Tuning an antibody against a Xanthomonas dehydratase

The starting design was an antibody Fv that sat against a Xanthomonas dehydratase using three loops, CDR-H2, CDR-H3 and CDR-L3. All structures and binding effects described here, however plausible, are computed predictions rather than measurements.

Target: MVPGVVVLDHVLQAVEAVHGPRAAARLPQVKFVQPLLPGQTASVTLEGDGPRWRFRVQRDGALLVSGELVAEAAA

Starting design: VH: QITLKESGPTLVKPTQTLTLTCTFSGFSLSDSGMGLSWIRQPPGKALEWLASIFSKRFSSNNPSLKSRLTVTKDTSKNQVVLTMTNMDPVDTATYYCARFDFYLGIGIRLPVWGQGTLVTVSS VL: DIQMTQSPSSLSTSVGDRVTITCRASQGISSGLAWYQQKPGKAPKLLIYAASTLQSGVASRFSGSGSGTDFTFTISSLQPEDVATYFCQQGFDTNLTFGQGTKLEIK

Here is the predicted structure of the unmutated complex.
Amino acid sequence: MVPGVVVLDHVLQAVEAVHGPRAAARLPQVKFVQPLLPGQTASVTLEGDGPRWRFRVQRDGALLVSGELVAEAAA
Amino acid sequence: QITLKESGPTLVKPTQTLTLTCTFSGFSLSDSGMGLSWIRQPPGKALEWLASIFSKRFSSNNPSLKSRLTVTKDTSKNQVVLTMTNMDPVDTATYYCARFDFYLGIGIRLPVWGQGTLVTVSS
Amino acid sequence: DIQMTQSPSSLSTSVGDRVTITCRASQGISSGLAWYQQKPGKAPKLLIYAASTLQSGVASRFSGSGSGTDFTFTISSLQPEDVATYFCQQGFDTNLTFGQGTKLEIK
């Protein structure tokens, strides 16, 4: 099974790819619905323009993780 | 062996800010999948989660207390610090730090706890 | 927030008896549930995680079952050292919540 923080790191990387470098992130709430096995791929969907985003992590139509992330631009 | 110990004042006056330090050994917050939570327990009452810090970049605060709580870390000292503002007598509790790990599908669990420190809020 | 409701709030029984404690979540949490034992003046001790997985070093008389919203914790044969308060905890989301606890005594 993939550690939950690894999935969260990928979500933050996706935010940074679109919106630039971010400071440490706050998580108002994140739900961990289904596992991801090593070697499996998943997609990240982001909603928002910052500093708050909603996100979903999905594989083959199944929701794996959903939640919110708040990150200010890196100083 | 993993150990955690809470330290800080045992008596705080109403409106003051509480600062508690969790000093830990046997793991690093830089390690993937590792985290640390603060939990409190008022005398004779249920446990209440306060805040968590995950690795270097992520934190989460109890939404009912979020404006009062700050969690910071000093990885060079293996310490995590909880700051809680505007203390009130209802905040009297034993405060614990606990290590957690989590994997998708099995949930967050707290396998190692500190001994706890009683904080009394009284004038 | 996901509310965790335990039953019963207290229980008094005899050494050797089977003990059953239940925990109900206000919404589905899959198997994201843990059970803890807490003795007076001590920190909680993790007994069971992922609803039914026994933590390393925990006696086999402790067990758990359930998924979704309804969970059960069992002590197959109560021992004197099992006098404690028992709590469930959901870890399905980052906003951890605990049951109110069940105080277990020997009569």

The prefixes H: and L: mark the antibody's heavy and light chains, and unprefixed residues belong to the target. Numbering runs sequentially along each chain shown, with no antibody scheme.

CDR-H2 paired its backbone with a target strand at A25 and L27, while H:F58 lay between that strand and a helix. CDR-L3 paired with the backbone farther along, at V30 and F32. CDR-H3 covered the start of the helix and nearby nonpolar residues.

Trial 1 made the swap L:T94N, replacing a threonine that hydrogen-bonded to the V30 backbone and rested against F32. Predicted affinity was essentially unchanged, and the starting design stayed. Asparagine kept the V30 bonds and reached the L27 backbone, but H:S60 lost its own bond there and L:D93 lost its salt bridge to K31. The gains and losses may have cancelled.

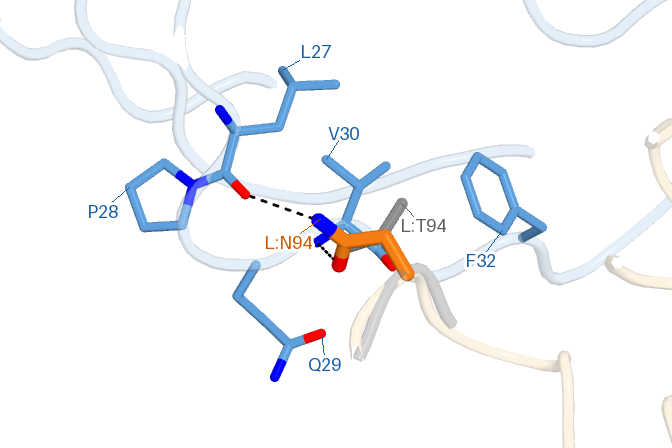
L:T94N beside target L27 to V30 and F32, with the old side chain gray, the new one orange and target residues blue. The close-ups each come from a single predicted structure, whose polar contacts are dashed; a bond that most other predictions lack is treated as absent in the text.

Trial 2 tried H:K56I + H:L104P. The lysine had no stable contact, while the leucine lay against V7, F32, P35 and V65. The pair scored above the start and became the best design so far. H:I56 only grazed A24, and H:P104 sat on G4 and V65. Nearby, H:F102 gained contact with L8 and H:I108 with F32. Proline restricts the backbone and may have settled CDR-H3 into a better shape, though this trial did not separate the swaps.

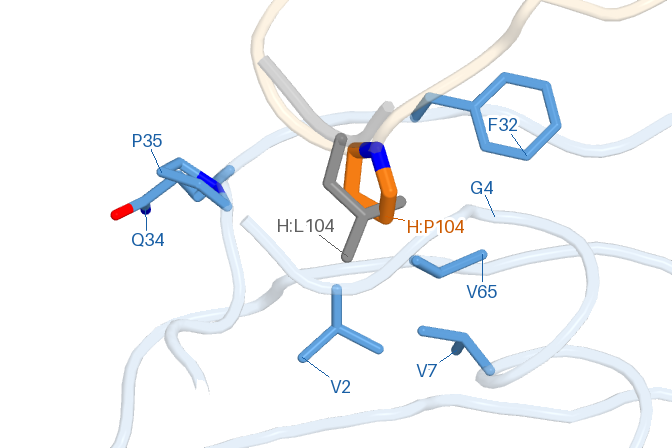
H:L104P near target G4, V7, F32, P35 and V65.

Trial 3 combined H:P104W + L:T94H, changing the proline on G4 and V65 and the threonine on V30 and F32. Predicted affinity decreased sharply, and both swaps were dropped. The variant had no reliable pose, so crowding by the larger rings is only a guess.

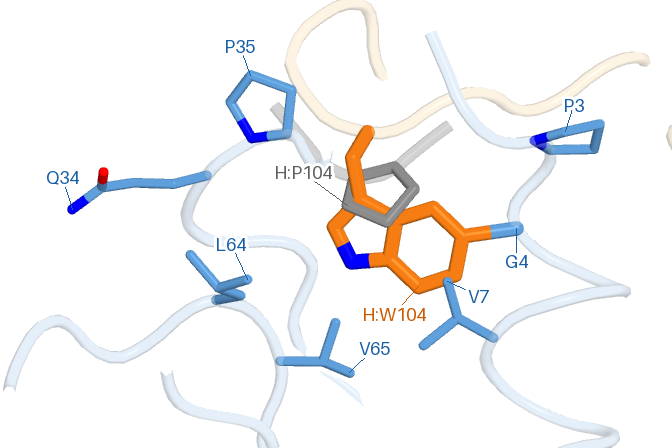
H:P104W near target G4, V7, P35 and V65.

Trial 4 made H:R57G + H:P104A + H:G105Y + H:I108M. The arginine touched L12, paired with the A25 backbone and formed a salt bridge with E16. The proline met G4 and V65, the glycine skimmed F32 to P35, and the isoleucine touched F32. The calculation strongly disfavored the set, which was discarded. Its placement was uncertain, although removing the arginine necessarily removed the charge that had paired with E16.

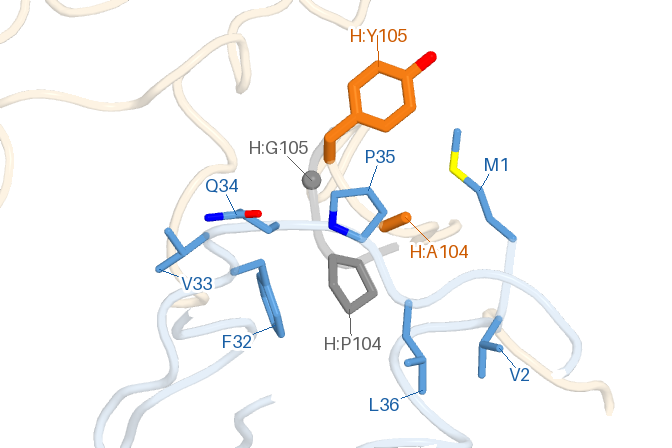
H:P104A + H:G105Y near target M1, V2 and F32 to L36.

Trial 5 tested H:S59L + H:P104L. The serine made backbone bonds with A25 and L27, and the proline rested on G4 and V65. This variant scored below the best design so far and was set aside. H:L59 kept the backbone bonds, and the restored H:L104 added V7, F32 and P35, while H:Y103 lost V2. Loop shape may have mattered more than broader contact.

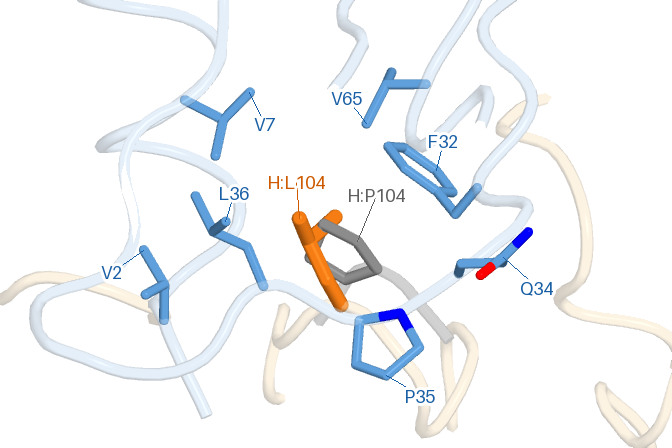
H:P104L near target V7, F32, P35 and V65.

Trial 6 introduced H:F102Y + H:P104G + H:G105K + L:N95D. The phenylalanine bonded to G4 through its backbone and touched V5, L8 and F32. The proline sat on G4 and V65, the glycine skimmed F32 to P35, and the asparagine brushed P28 and Q29. The result was predicted to bind much more weakly and was not kept. No dependable pose emerged, but trading proline for flexible glycine and putting a charge beside a largely nonpolar patch could both have hurt.

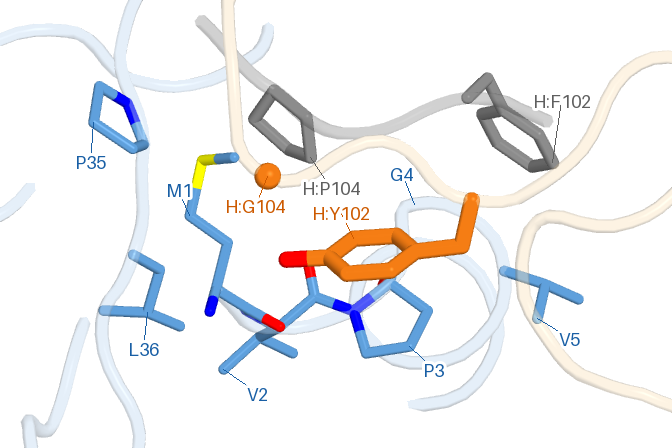
H:F102Y + H:P104G laid onto the earlier design's pose, near target M1 to V5 and P35.

Trial 7 made H:S32Y + H:S55M + H:P104I + L:N95F. H:S32 touched P3 and the proline touched G4 and V65, while H:S55 grazed V5 and L:N95 grazed P28 and Q29. The set was computed to be highly unfavorable and was dropped. Every swap added bulk, perhaps too much, but the model could not place the antibody firmly enough to tell.

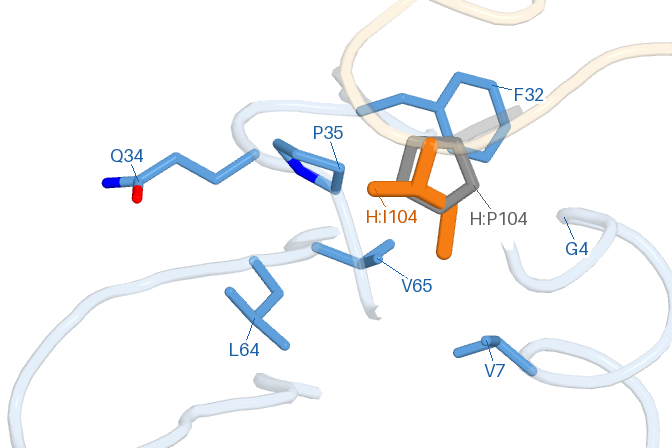
H:P104I near target G4, V7, F32 and V65.

Trial 8 paired H:F54W + H:S55R, where the phenylalanine leaned on L27 and the serine just reached V5. Predicted affinity decreased greatly, so neither was retained. Yet tryptophan touched V5, L8 and L27, and arginine met V5 and formed a salt bridge with D9. These contacts do not explain the result, though fitting large side chains and stripping water from a charge can carry hidden costs.

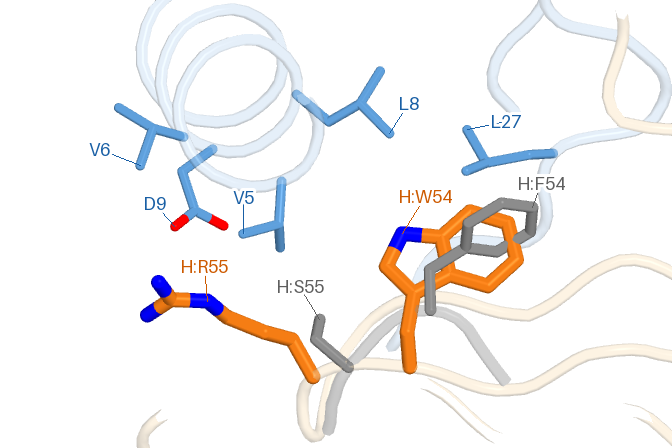
H:F54W + H:S55R near target V5, L8, D9 and L27.

Trial 9 tried H:R57W + H:F102I + H:Y103K + H:G105E. The arginine engaged L12, E16 and A25, and the phenylalanine G4, V5, L8 and F32. The tyrosine covered M1 to P3, and the glycine skimmed F32 to P35. The variant scored far below the best design so far and was discarded. With no trustworthy pose, the missing E16 partner and the new charges facing nonpolar residues are only possible causes.

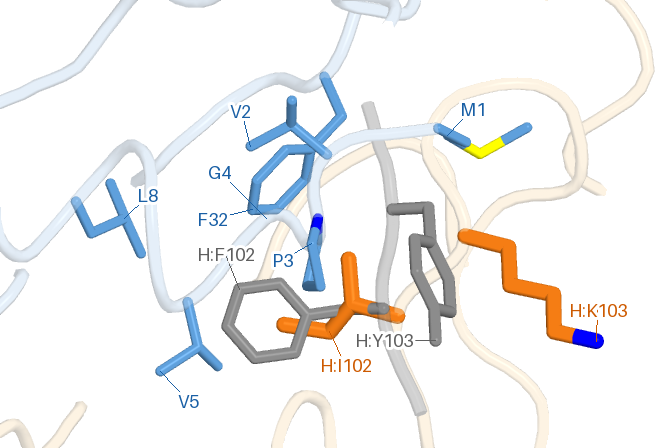
H:F102I + H:Y103K near target M1 to V5, L8 and F32.

Trial 10 made H:F102N alone, at the residue that bonded to the G4 backbone and touched V5, L8 and F32. Predicted affinity increased, making this the best design so far. Asparagine kept the G4 bond and the F32 contact but gave up V5 and L8. H:G105 gained a backbone hydrogen bond with F32, and H:F54 and H:P104 met F32 as H:I108 left it. The smaller side chain probably let the loop settle against the strand.

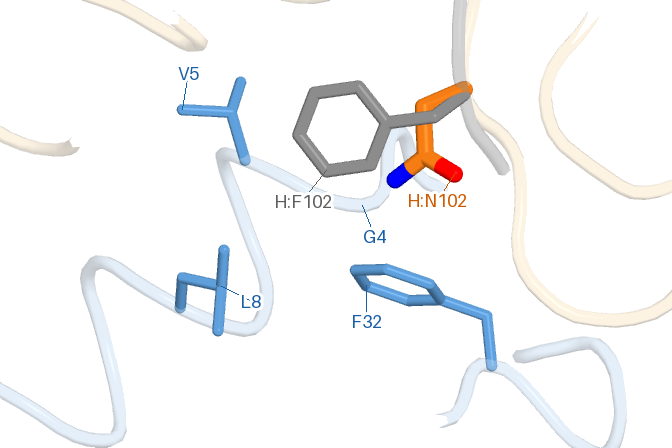
H:F102N near target G4, V5, L8 and F32.

Trial 11 tested H:P104I by itself, replacing a proline that now touched G4, F32 and V65. The calculation disfavored it, and proline stayed. Isoleucine added V7, Q34 and P35, but the bond between H:G105 and F32 disappeared, H:F54 lost F32 and H:Y103 lost V2. This suggests that proline's value lay in positioning its neighbors.

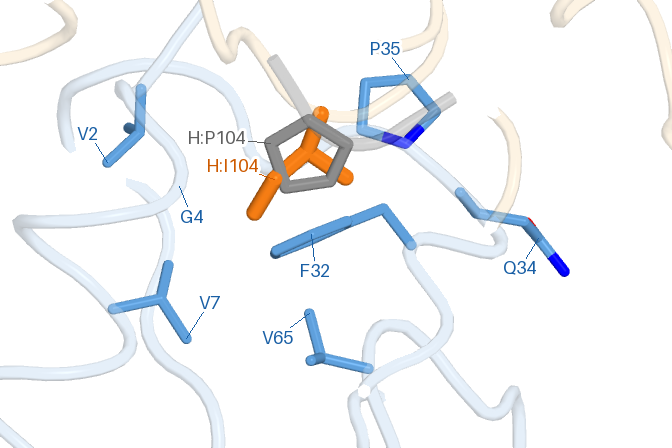
H:P104I near target G4, V7, F32, Q34, P35 and V65.

Trial 12 combined H:S55A + H:S60T + H:P104A + H:G105P. H:S55 brushed V5, H:S60 bonded to L27, the proline touched G4, F32 and V65, and the glycine bonded to F32. The variant was predicted to bind far more weakly and was dropped. Threonine preserved the L27 contacts, but neither alanine held a steady contact, and H:P105 touched M1 instead of F32. Proline has no backbone NH to donate, and moving it along by one position likely reshaped the loop.

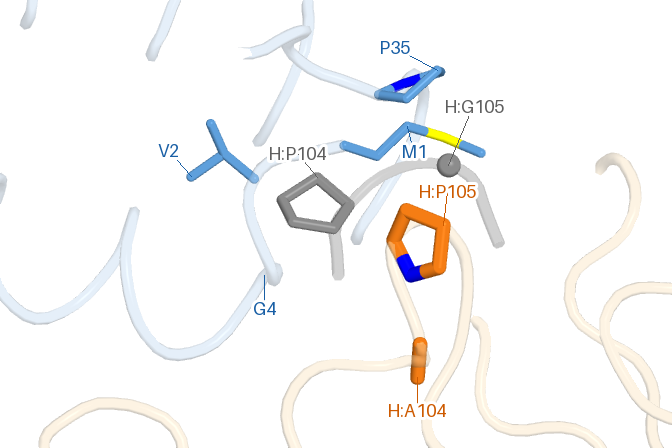
H:P104A + H:G105P near target M1, V2, G4 and P35, with the old binder laid onto the new pose.

Trial 13 made H:F54L + H:F100L + L:F92Y + L:T94V. H:F54 touched L27 and F32, and H:F100 had no lasting contact. L:F92 lay on K31 and V33 and bonded to F32, while L:T94 bonded to V30 and touched F32. The calculation favored the set, which became the best design so far. H:L54 kept L27, and H:L100 still made no steady contact. L:Y92 added packing against F32 and L:V94 against Q29, both retaining their backbone pairing. L:N95 gained a bond to the P28 backbone, while H:S60 lost its bond to L27. A closer fit along the strand may explain the gain, but no single swap can be credited.

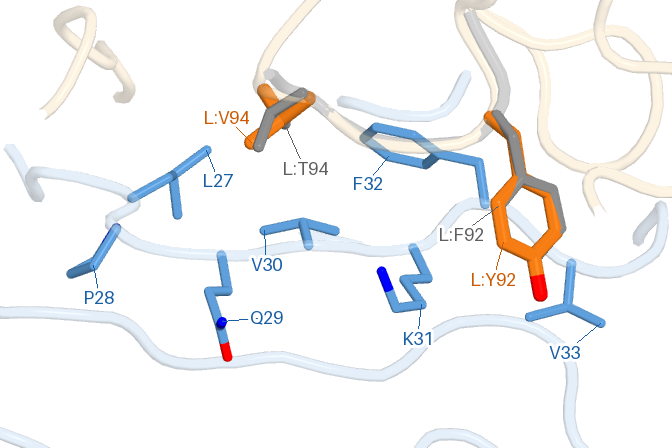
L:T94V + L:F92Y along target L27 to V33.

Trial 14 tried H:G105L, at the glycine whose backbone bonded to F32. The swap was computed to be unfavorable, and glycine remained. Leucine reached P35, but the F32 bond vanished, H:Y103 lost M1, H:P104 lost V65 and L:V94 lost F32. A side chain here seems to keep the loop from approaching the strand closely.

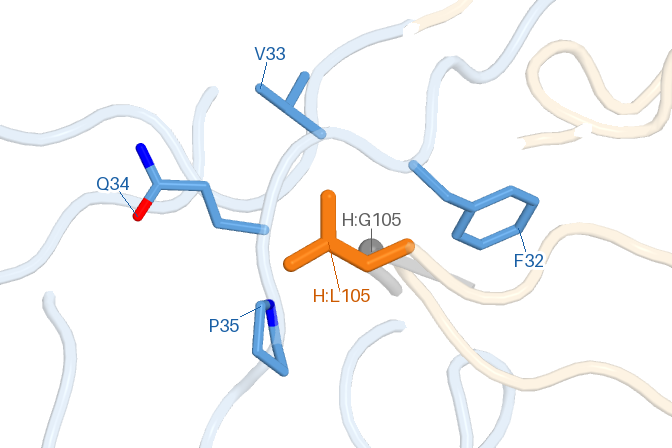
H:G105L beside target F32 to P35.

Trial 15 made L:G91R + L:D93L. The glycine lightly touched F32, and the aspartate formed a salt bridge with K31. Predicted affinity decreased steeply, and the pair was discarded. Arginine found no stable partner, and leucine touched K31 without balancing its charge. H:P104 and H:G105 also lost hold of F32, so the cost may have come from both the missing salt bridge and a disturbed CDR-H3.

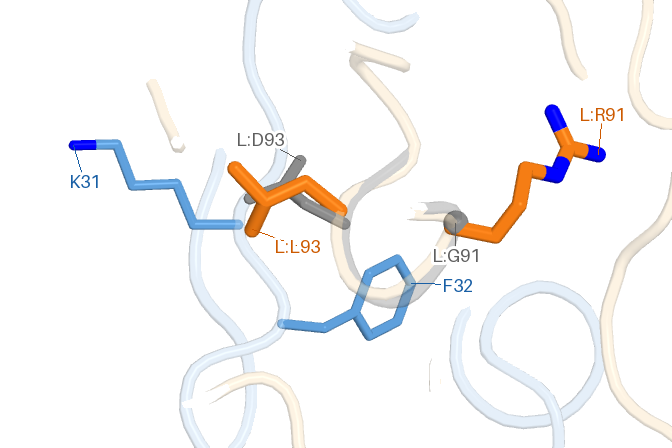
L:G91R + L:D93L near target K31 and F32, with the old binder laid onto the new pose.

The overall best was the design from trial 13, carrying H:F54L + H:K56I + H:F100L + H:F102N + H:L104P + L:F92Y + L:T94V. It scored far above the start, and its interface was modelled with confidence.

Final design: VH: QITLKESGPTLVKPTQTLTLTCTFSGFSLSDSGMGLSWIRQPPGKALEWLASILSIRFSSNNPSLKSRLTVTKDTSKNQVVLTMTNMDPVDTATYYCARLDNYPGIGIRLPVWGQGTLVTVSS VL: DIQMTQSPSSLSTSVGDRVTITCRASQGISSGLAWYQQKPGKAPKLLIYAASTLQSGVASRFSGSGSGTDFTFTISSLQPEDVATYFCQQGYDVNLTFGQGTKLEIK

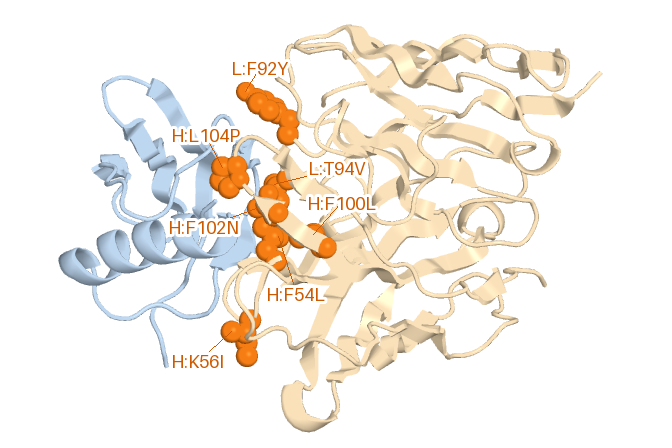
The final complex, with the target pale blue, the binder pale orange and side chains that differ from the start as orange spheres.

The predictions favor a binder that pairs with this target's exposed backbone: H:R57 and H:S59 along A25 and L27, L:V94 at V30, L:Y92 and H:G105 at F32, and H:N102 at G4. Single swaps gave the clearest support to a compact CDR-H3, with asparagine over phenylalanine at H:102, proline at H:104 and glycine at H:105. Around these, the best model placed aromatic rings at H:58, H:103 and L:92 and modest nonpolar side chains at H:54 and L:94. It also matched H:R57 to E16 and L:D93 to K31, though neither charge was tested alone.

The predictions argue against bulk at H:104 and H:105 and, less directly, against enlarging H:54 and H:55 together or removing either salt bridge. Above all, they disfavor extra side-chain contact that comes at the expense of the backbone fit around F32.